# Mutating a minibinder against a bacterial thioesterase domain-containing protein

Target, a bacterial thioesterase domain-containing protein: MESTKDYRQLPNSSDHYCFGCSPLNPSGLQMNFFADQNTVISNVTIPDHLCGWSNIAHGGVLTTILDEIMSWAALHFIKRITMTRSMNIEFIKPVYIRNPLKAEGKVLEITGKHDAVMEGILYNDKGVACAKSTARFAIFSPKVAKRFGIADDNSLNFFANVFGIK

Starting binder: DPALSAAFSAKVRRAARRLGMDLVGIPEENNDRTQQARLRKRLPDGESLIMDIKVERLKNDDGKSASLNVEFTFSLEKN

Predicted structure:
């Protein structure tokens, strides 16, 4: 049988409050991310305070989960600063709060120097896809990222030294 | 639409936080299926970075599922 996938936890910045990912934001989802060769995953459970009137998670929460997983996959595999340009999200089945979920994100295609297509899928605890997204991401050069304030000098030095991008 | 409003609010807050941008005016709801907002950040060179965010709810042909389309448009504007 094929080898077991190896997952490695991705670093997460602790100096920003992020709705989906920051360990310092107790009101958020506090997602952790793991990667294998072509996929980033996160196991996430939506807490009570993020649902409205019922046990069913709002589409905005699902959209955030999918955007986060695809953004981390883009950063990890493309190794460039990226931003979501557009997303399409299809809601397939209800997602219930307090149930364990698995989010998966991957690069479908790098369509040019400045663009990539990403996919995100959210699975329930029975392995059934409940929401699915395809998204286009803009890829920024370090110069443009600095000009727009997307990355500071320390982050740009890290990317230049690690990925060799100017 | 609660799903549209939640998705829109999350995208606006995420974009504003990640980019250090400010909301310009009041977000618009053009109809039950579409919301729009504009964010602005002044740049040191006398221009502003503008991000326009549009969220649109779409019905699929089968009538059983829904989807959201989210679009960001970046532009530069002189101050």
């Amino acid at each position: 049988m094929e080898s077991t996938k190896d997952y490695r936890q991705l670093p997460n910045s602790s100096d920003h409050y992020c709705f989906g990912c920051s360990p310092l934001n107790p009101s958020g989802l506090q997602m952790n991310f793991f990667a294998d060769q072509n996929t980033v995953i996160s196991n996430v459970t939506i807490p009570d305070h993020l649902c409205g009137w019922s046990n069913i998670a709002h589409g905005g929460v699902l959209t955030t989960i999918l955007d986060e997983i695809m953004s981390w996959a883009a950063l990890h595999f493309i190794k460039r600063i990226t931003m979501t340009r557009s997303m399409n999200i299809e809601f397939i089945k209800p997602v219930y709060i307090r149930n364990p979920l698995k989010a998966e994100g991957k690069v479908l295609e790098i369509t040019g120097k400045h663009d990539a297509v990403m996919e995100g899928i959210l699975y329930n605890d029975k392995g059934v896809a409940c929401a699915k997204s395809t998204a286009r991401f803009a890829i920024f050069s370090p110069k443009v990222a600095k000009r727009f304030g997307i990355a500071d000098d320390n982050s740009l030095n890290f990317f230049a030294n690690v990925f060799g991008i100017k | 639409d609660p799903a549209l409003s939640a998705a829109f609010s999350a995208k606006v807050r995420r974009a504003a936080r990640r980019l250090g941008m400010d909301l310009v005016g009041i977000p618009e709801e053009n109809n039950d299926r579409t919301q729009q907002a504009r964010l602005r950040k002044r740049l040191p060179d006398g221009e502003s970075l503008i991000m326009d965010i549009k969220v649109e709810r779409l019905k699929n042909d089968d009538g059983k599922s829904a989807s959201l389309n989210v679009e960001f448009t970046f532009s530069l504007e002189k101050n």

All structures and binding effects described here were predicted by computer, not measured.

## Round 1: Threonine in place of Ser65

With threonine in place of the binder's Ser65, the modelled interaction got stronger. The starting binder had no reliable placement on the target, whereas Thr65, on strand 4, now rested against target Phe91. Threonine's extra methyl group and preference for strands may both have helped. This variant became the working design.

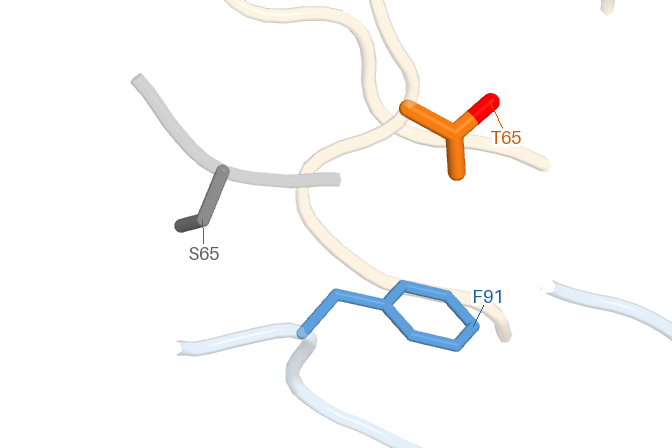
Threonine (orange) in place of Ser65 (gray) beside target Phe91 (blue), with the old binder overlaid on the new pose. Each close-up shows one of several predicted models, with close polar atoms joined by dashes; the text goes by what most predictions agree on, which may be fewer bonds.

## Round 2: Tyrosine in place of Leu43

Tyrosine in place of Leu43 weakened the modelled interaction and was discarded. On strand 2, leucine had made a hydrophobic contact with target Phe148; with tyrosine, the binder's placement became uncertain. The larger, more polar ring may have been harder to accommodate in this design.

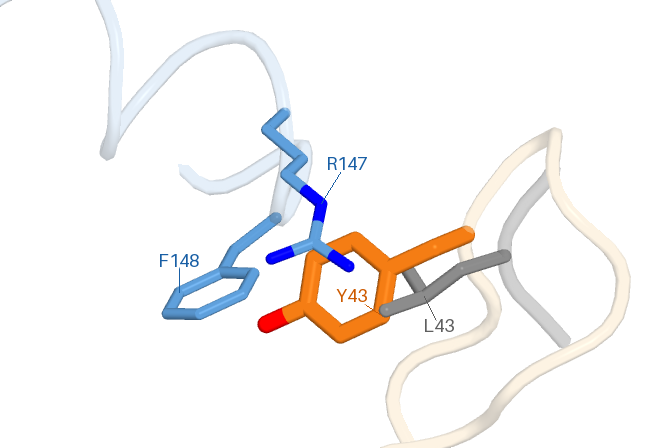
Tyrosine in place of Leu43, overlaid on the earlier pose, with target Arg147 and Phe148.

## Round 3: Isoleucine in place of Met51

Isoleucine in place of Met51 left the modelled interaction about the same. Neither side chain at this strand 3 position held a lasting contact with the target, and methionine stayed.

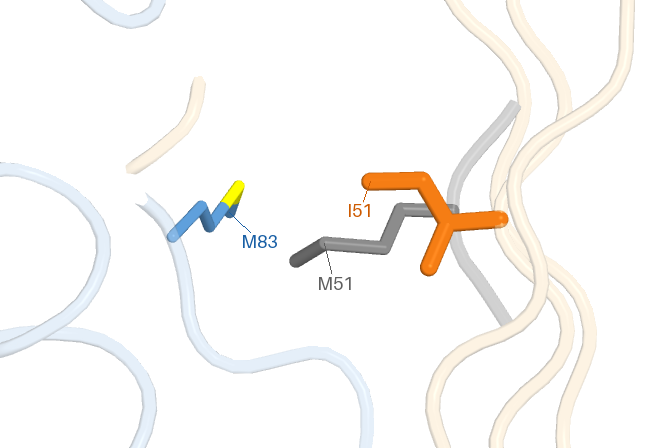
Isoleucine in place of Met51, with target Met83.

## Round 4: Threonine in place of Leu68

The modelled interaction became far weaker with threonine in place of Leu68. This strand 4 leucine had nestled among target Thr63, Ile89 and Phe91 while pairing its backbone with that of Ile89. The variant found no convincing binding position. Threonine is polar and branches right beside the backbone, and either feature might suit this largely hydrophobic spot poorly. Leucine was retained.

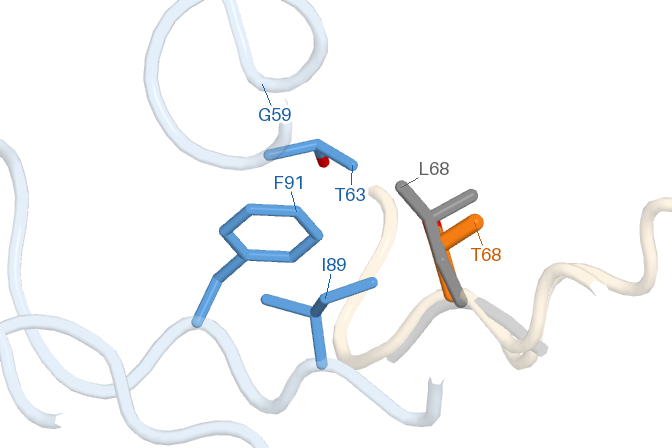
Threonine in place of Leu68, with target Gly59, Thr63, Ile89 and Phe91.

## Round 5: Alanine in place of Leu43, asparagine in place of Ser67, isoleucine in place of Leu68

Together, these mutations weakened the modelled interaction, and none was kept. The binder's Leu43 had touched target Phe148, Ser67 had lain against target Glu90, and Leu68 had occupied the patch around target Ile89. The variant could not be placed reliably, and no single mutation can be blamed.

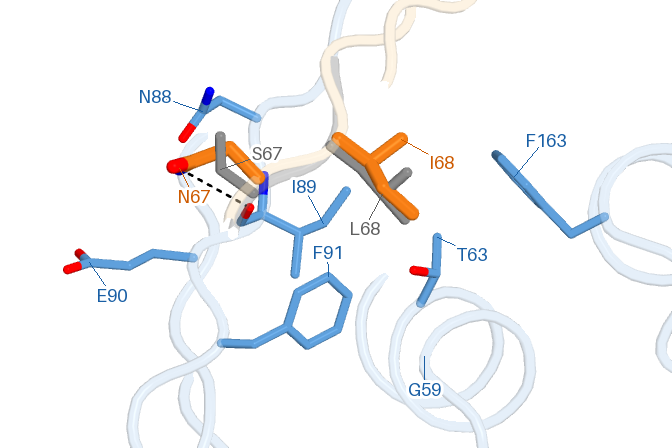
Isoleucine in place of Leu68 and asparagine in place of Ser67, with target residues including Thr63, Ile89, Glu90 and Phe91.

## Round 6: Methionine in place of Ala10, isoleucine in place of Val70, tyrosine in place of Phe74

This combination strengthened the modelled interaction and entered the working design. On helix 1, Met10 reached target Phe19 and Gly60, where the short alanine had made no consistent contact. On strand 4, Ile70 preserved the backbone pairing with target Met87 and added contact with target Ile89. Tyr74 stayed against target Met83 and gained a hydrogen bond to the backbone of target Thr84.

The binder also shifted, and its Leu68 lost side-chain packing with target Ile89. Longer reach plausibly helped, though the credit belongs to the set.

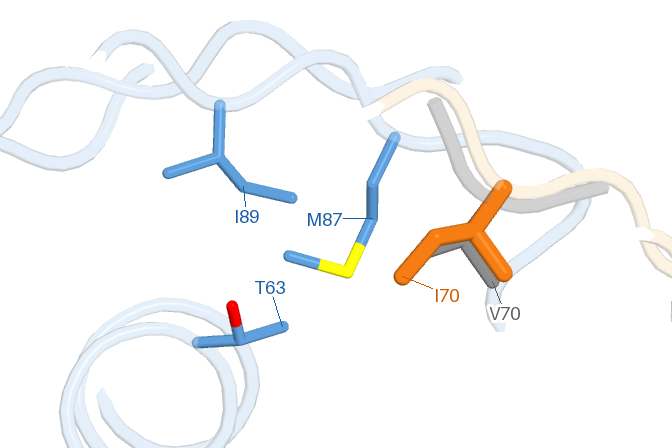
Isoleucine in place of Val70, with target Thr63, Met87 and Ile89.

## Round 7: Glutamate in place of Ala3

Glutamate in place of Ala3 made little difference to the modelled interaction and was not adopted. Alanine had grazed target Gly59 and Gly60, and glutamate merely brushed target His58, suggesting that this end of helix 1 was peripheral.

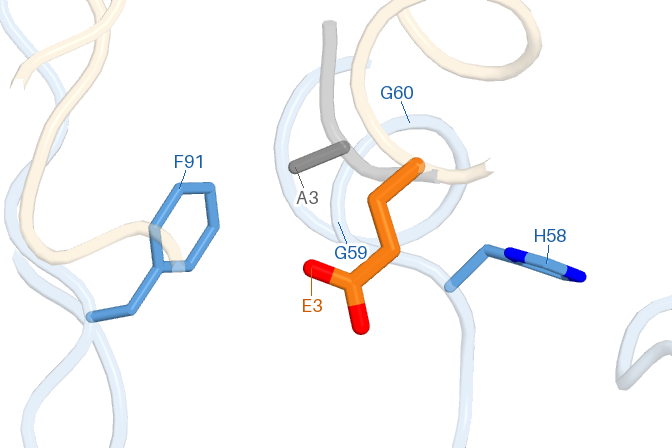
Glutamate in place of Ala3, with target His58, Gly59, Gly60 and Phe91.

## Round 8: Serine in place of Lys41, tyrosine in place of Leu43, leucine in place of Ile70

A much weaker modelled interaction followed these mutations, and all were dropped. On strand 2, the short Ser41 lost lysine's hydrogen bond to the backbone of target Gly149. Tyr43 kept leucine's contact with target Phe148, extended to Gly149 and hydrogen-bonded to both backbones, but the binder's Leu49 came away from Phe148. Leu70 kept its backbone pairing while its side chain moved from target Ile89 to Met87. The new contacts apparently did not offset the losses.

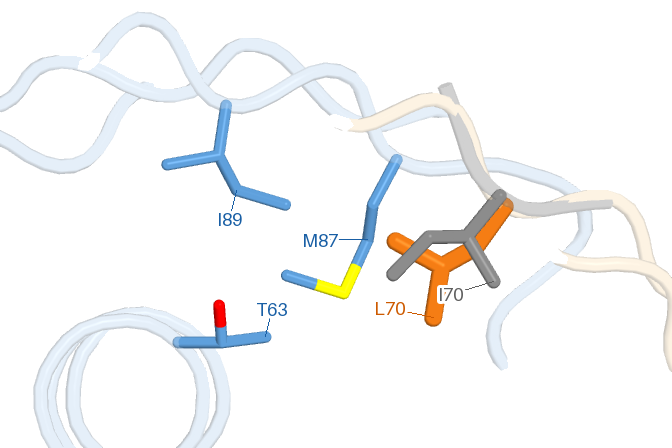
Leucine in place of Ile70, with target Thr63, Met87 and Ile89.

## Round 9: Glycine in place of Ala6, alanine in place of Leu68

The modelled interaction held roughly steady with this pair, which was not carried forward. Gly6 gave up alanine's contact with target His58. Ala68 still paired with the backbone of target Ile89, but lost a hydrogen bond to target Asn88 and contact with Phe91. Meanwhile, the binder's Arg18 engaged target Cys18 and Phe19, perhaps compensating.

Since alanine was tolerated here, lost bulk alone may not explain round 4, although the surrounding design had changed.

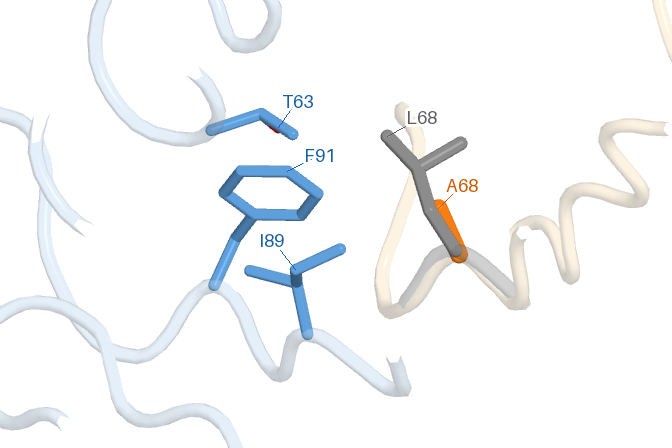
Alanine in place of Leu68, with target Thr63, Ile89 and Phe91.

## Round 10: Glutamine in place of Leu19

With glutamine in place of Leu19, the modelled interaction was essentially unchanged. The helix 1 leucine had leaned on hydrophobic target residues Met83 and Ile150, which polar glutamine only skimmed. A new salt bridge between binder Arg18 and target Glu68 may have balanced the loss. The working design kept leucine.

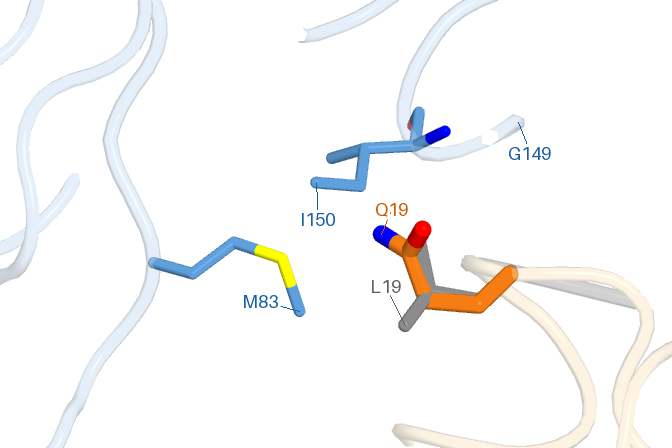
Glutamine in place of Leu19, with target Met83, Gly149 and Ile150.

## Round 11: Lysine in place of Asn69

Lysine in place of Asn69 made the modelled interaction weaker and was set aside. Both residues made only glancing contact with target Met87 and Asn88. However, the neighbouring binder residue, Leu68, lost its backbone hydrogen bond to Asn88, so the cost may have been indirect.

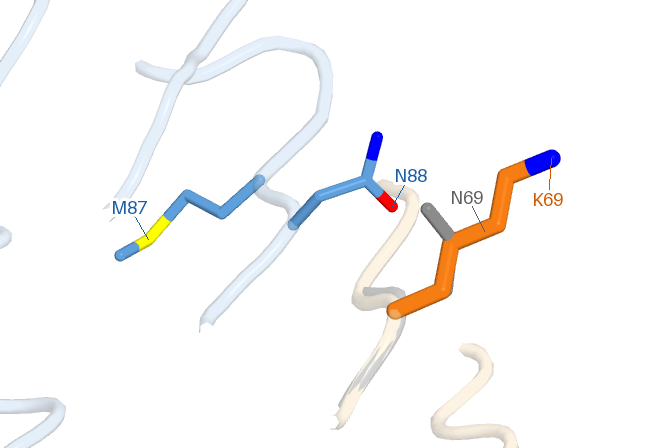
Lysine in place of Asn69, with target Met87 and Asn88.

## Round 12: Arginine in place of Ser75

The modelled interaction grew stronger with arginine in place of Ser75, and the working design took it on. Neither residue at this strand 4 position consistently touched the target, so the contacts do not explain the gain.

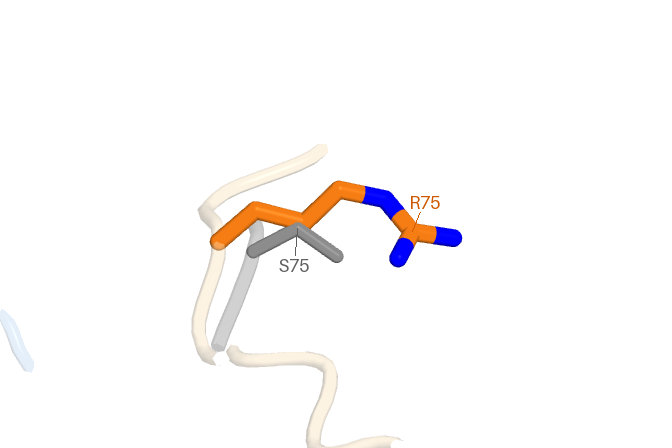
Arginine in place of Ser75, with no target residue near enough to draw.

## Round 13: Valine in place of Ala7

Valine in place of Ala7 gave a comparable modelled interaction, so alanine remained. The larger side chain settled against target Thr63, which alanine had only grazed, while binder Met10 and Ile70 gained contact with target Phe19 and Met87, respectively. Extra contacts did not guarantee a predicted benefit.

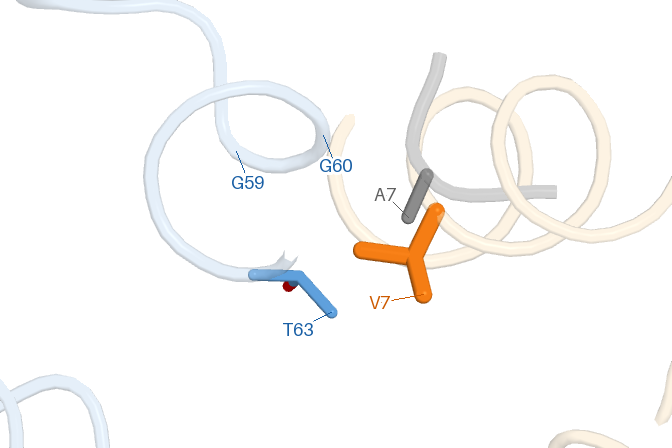
Valine in place of Ala7, with target Gly59, Gly60 and Thr63.

## Round 14: Serine in place of Arg17, valine in place of Asn60

These mutations produced a stronger modelled interaction, and both were kept. On helix 1, Arg17 had brushed target Cys18 and Gly20, whereas serine made no lasting contact. Position 60, on strand 3, made none before or after.

Elsewhere, binder Met10, Lys11 and Ile70 gained contact with target Phe19, Asp67 and Met87, respectively, while binder Asn69 lost a hydrogen bond to target Asn88. The pair may have acted indirectly, by helping other side chains settle.

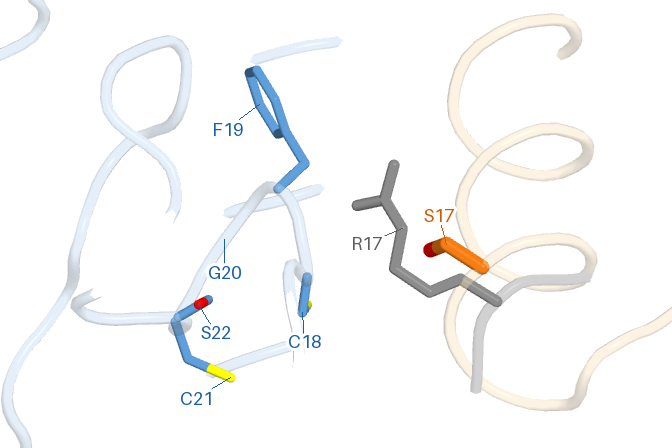
Serine in place of Arg17, with target Cys18 through Ser22.

## Round 15: Lysine in place of Ala6, aspartate in place of Ala7, tyrosine in place of Glu47

The modelled interaction weakened sharply with this set, which was rejected. Ala6 had skimmed target His58 and Gly60, and Ala7 had rested on target Thr63; their charged replacements held neither contact. On strand 3, neutral Tyr47 could not reproduce glutamate's salt bridge with target Arg147.

Binder Leu68 regained packing with target Ile89, but binder Lys11 and Leu76 lost theirs with target Asp67 and Arg147, respectively. Both the added helix charges and the broken salt bridge could have contributed.

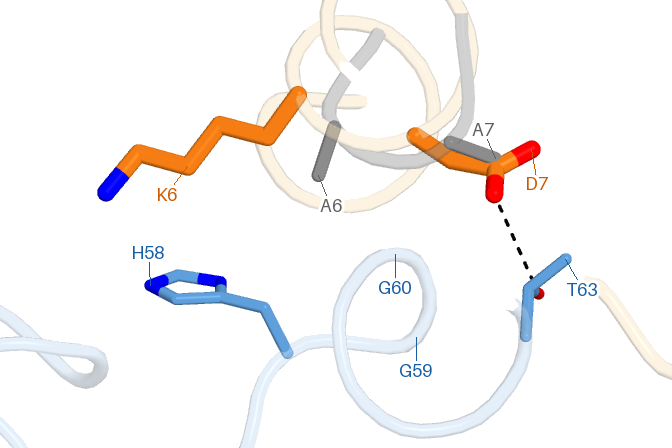
Aspartate in place of Ala7 and lysine in place of Ala6, with target His58, Gly59, Gly60 and Thr63.

## The resulting design

The best design came from round 14 and carried Met10, Ser17, Val60, Thr65, Ile70, Tyr74 and Arg75. Its modelled interaction was far stronger than the starting binder's, with a confidently predicted interface.

Final binder: DPALSAAFSMKVRRAASRLGMDLVGIPEENNDRTQQARLRKRLPDGESLIMDIKVERLKVDDGKTASLNIEFTYRLEKN

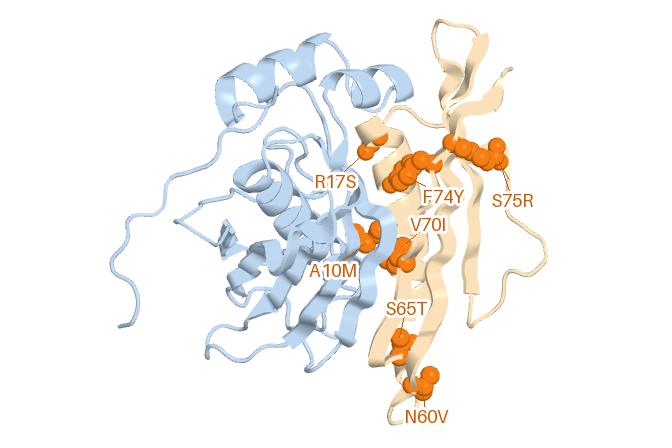
The final complex, with the target pale blue, the binder pale orange and the mutated side chains as orange spheres.

## What this target wants from a binder

The predictions favored a strand running alongside the target's own, with binder positions 66, 68, 70 and 72 pairing backbones with target Phe91, Ile89, Met87 and Arg85. Binder Thr65 and Leu68 covered target Phe91, Ile70 met target Met87 and Ile89, and aromatic Phe72 and Tyr74 lay along target Met83 to Arg85.

Around that strand, the favored design used hydrophobic side chains: Met10 against target Phe19, and Leu43, Leu49 and Leu76 around target Phe148. Its charges complemented the target's, with binder Lys11, Arg14 and Arg18 facing target Asp67 and Glu68, and binder Glu47 facing target Arg147.

The predictions disfavored tyrosine at binder position 43, threonine at 68 and lysine at 69. Charges at 6 and 7, leucine at 70, and removal of Lys41 or Glu47 also warrant caution, though these were tried only in combinations.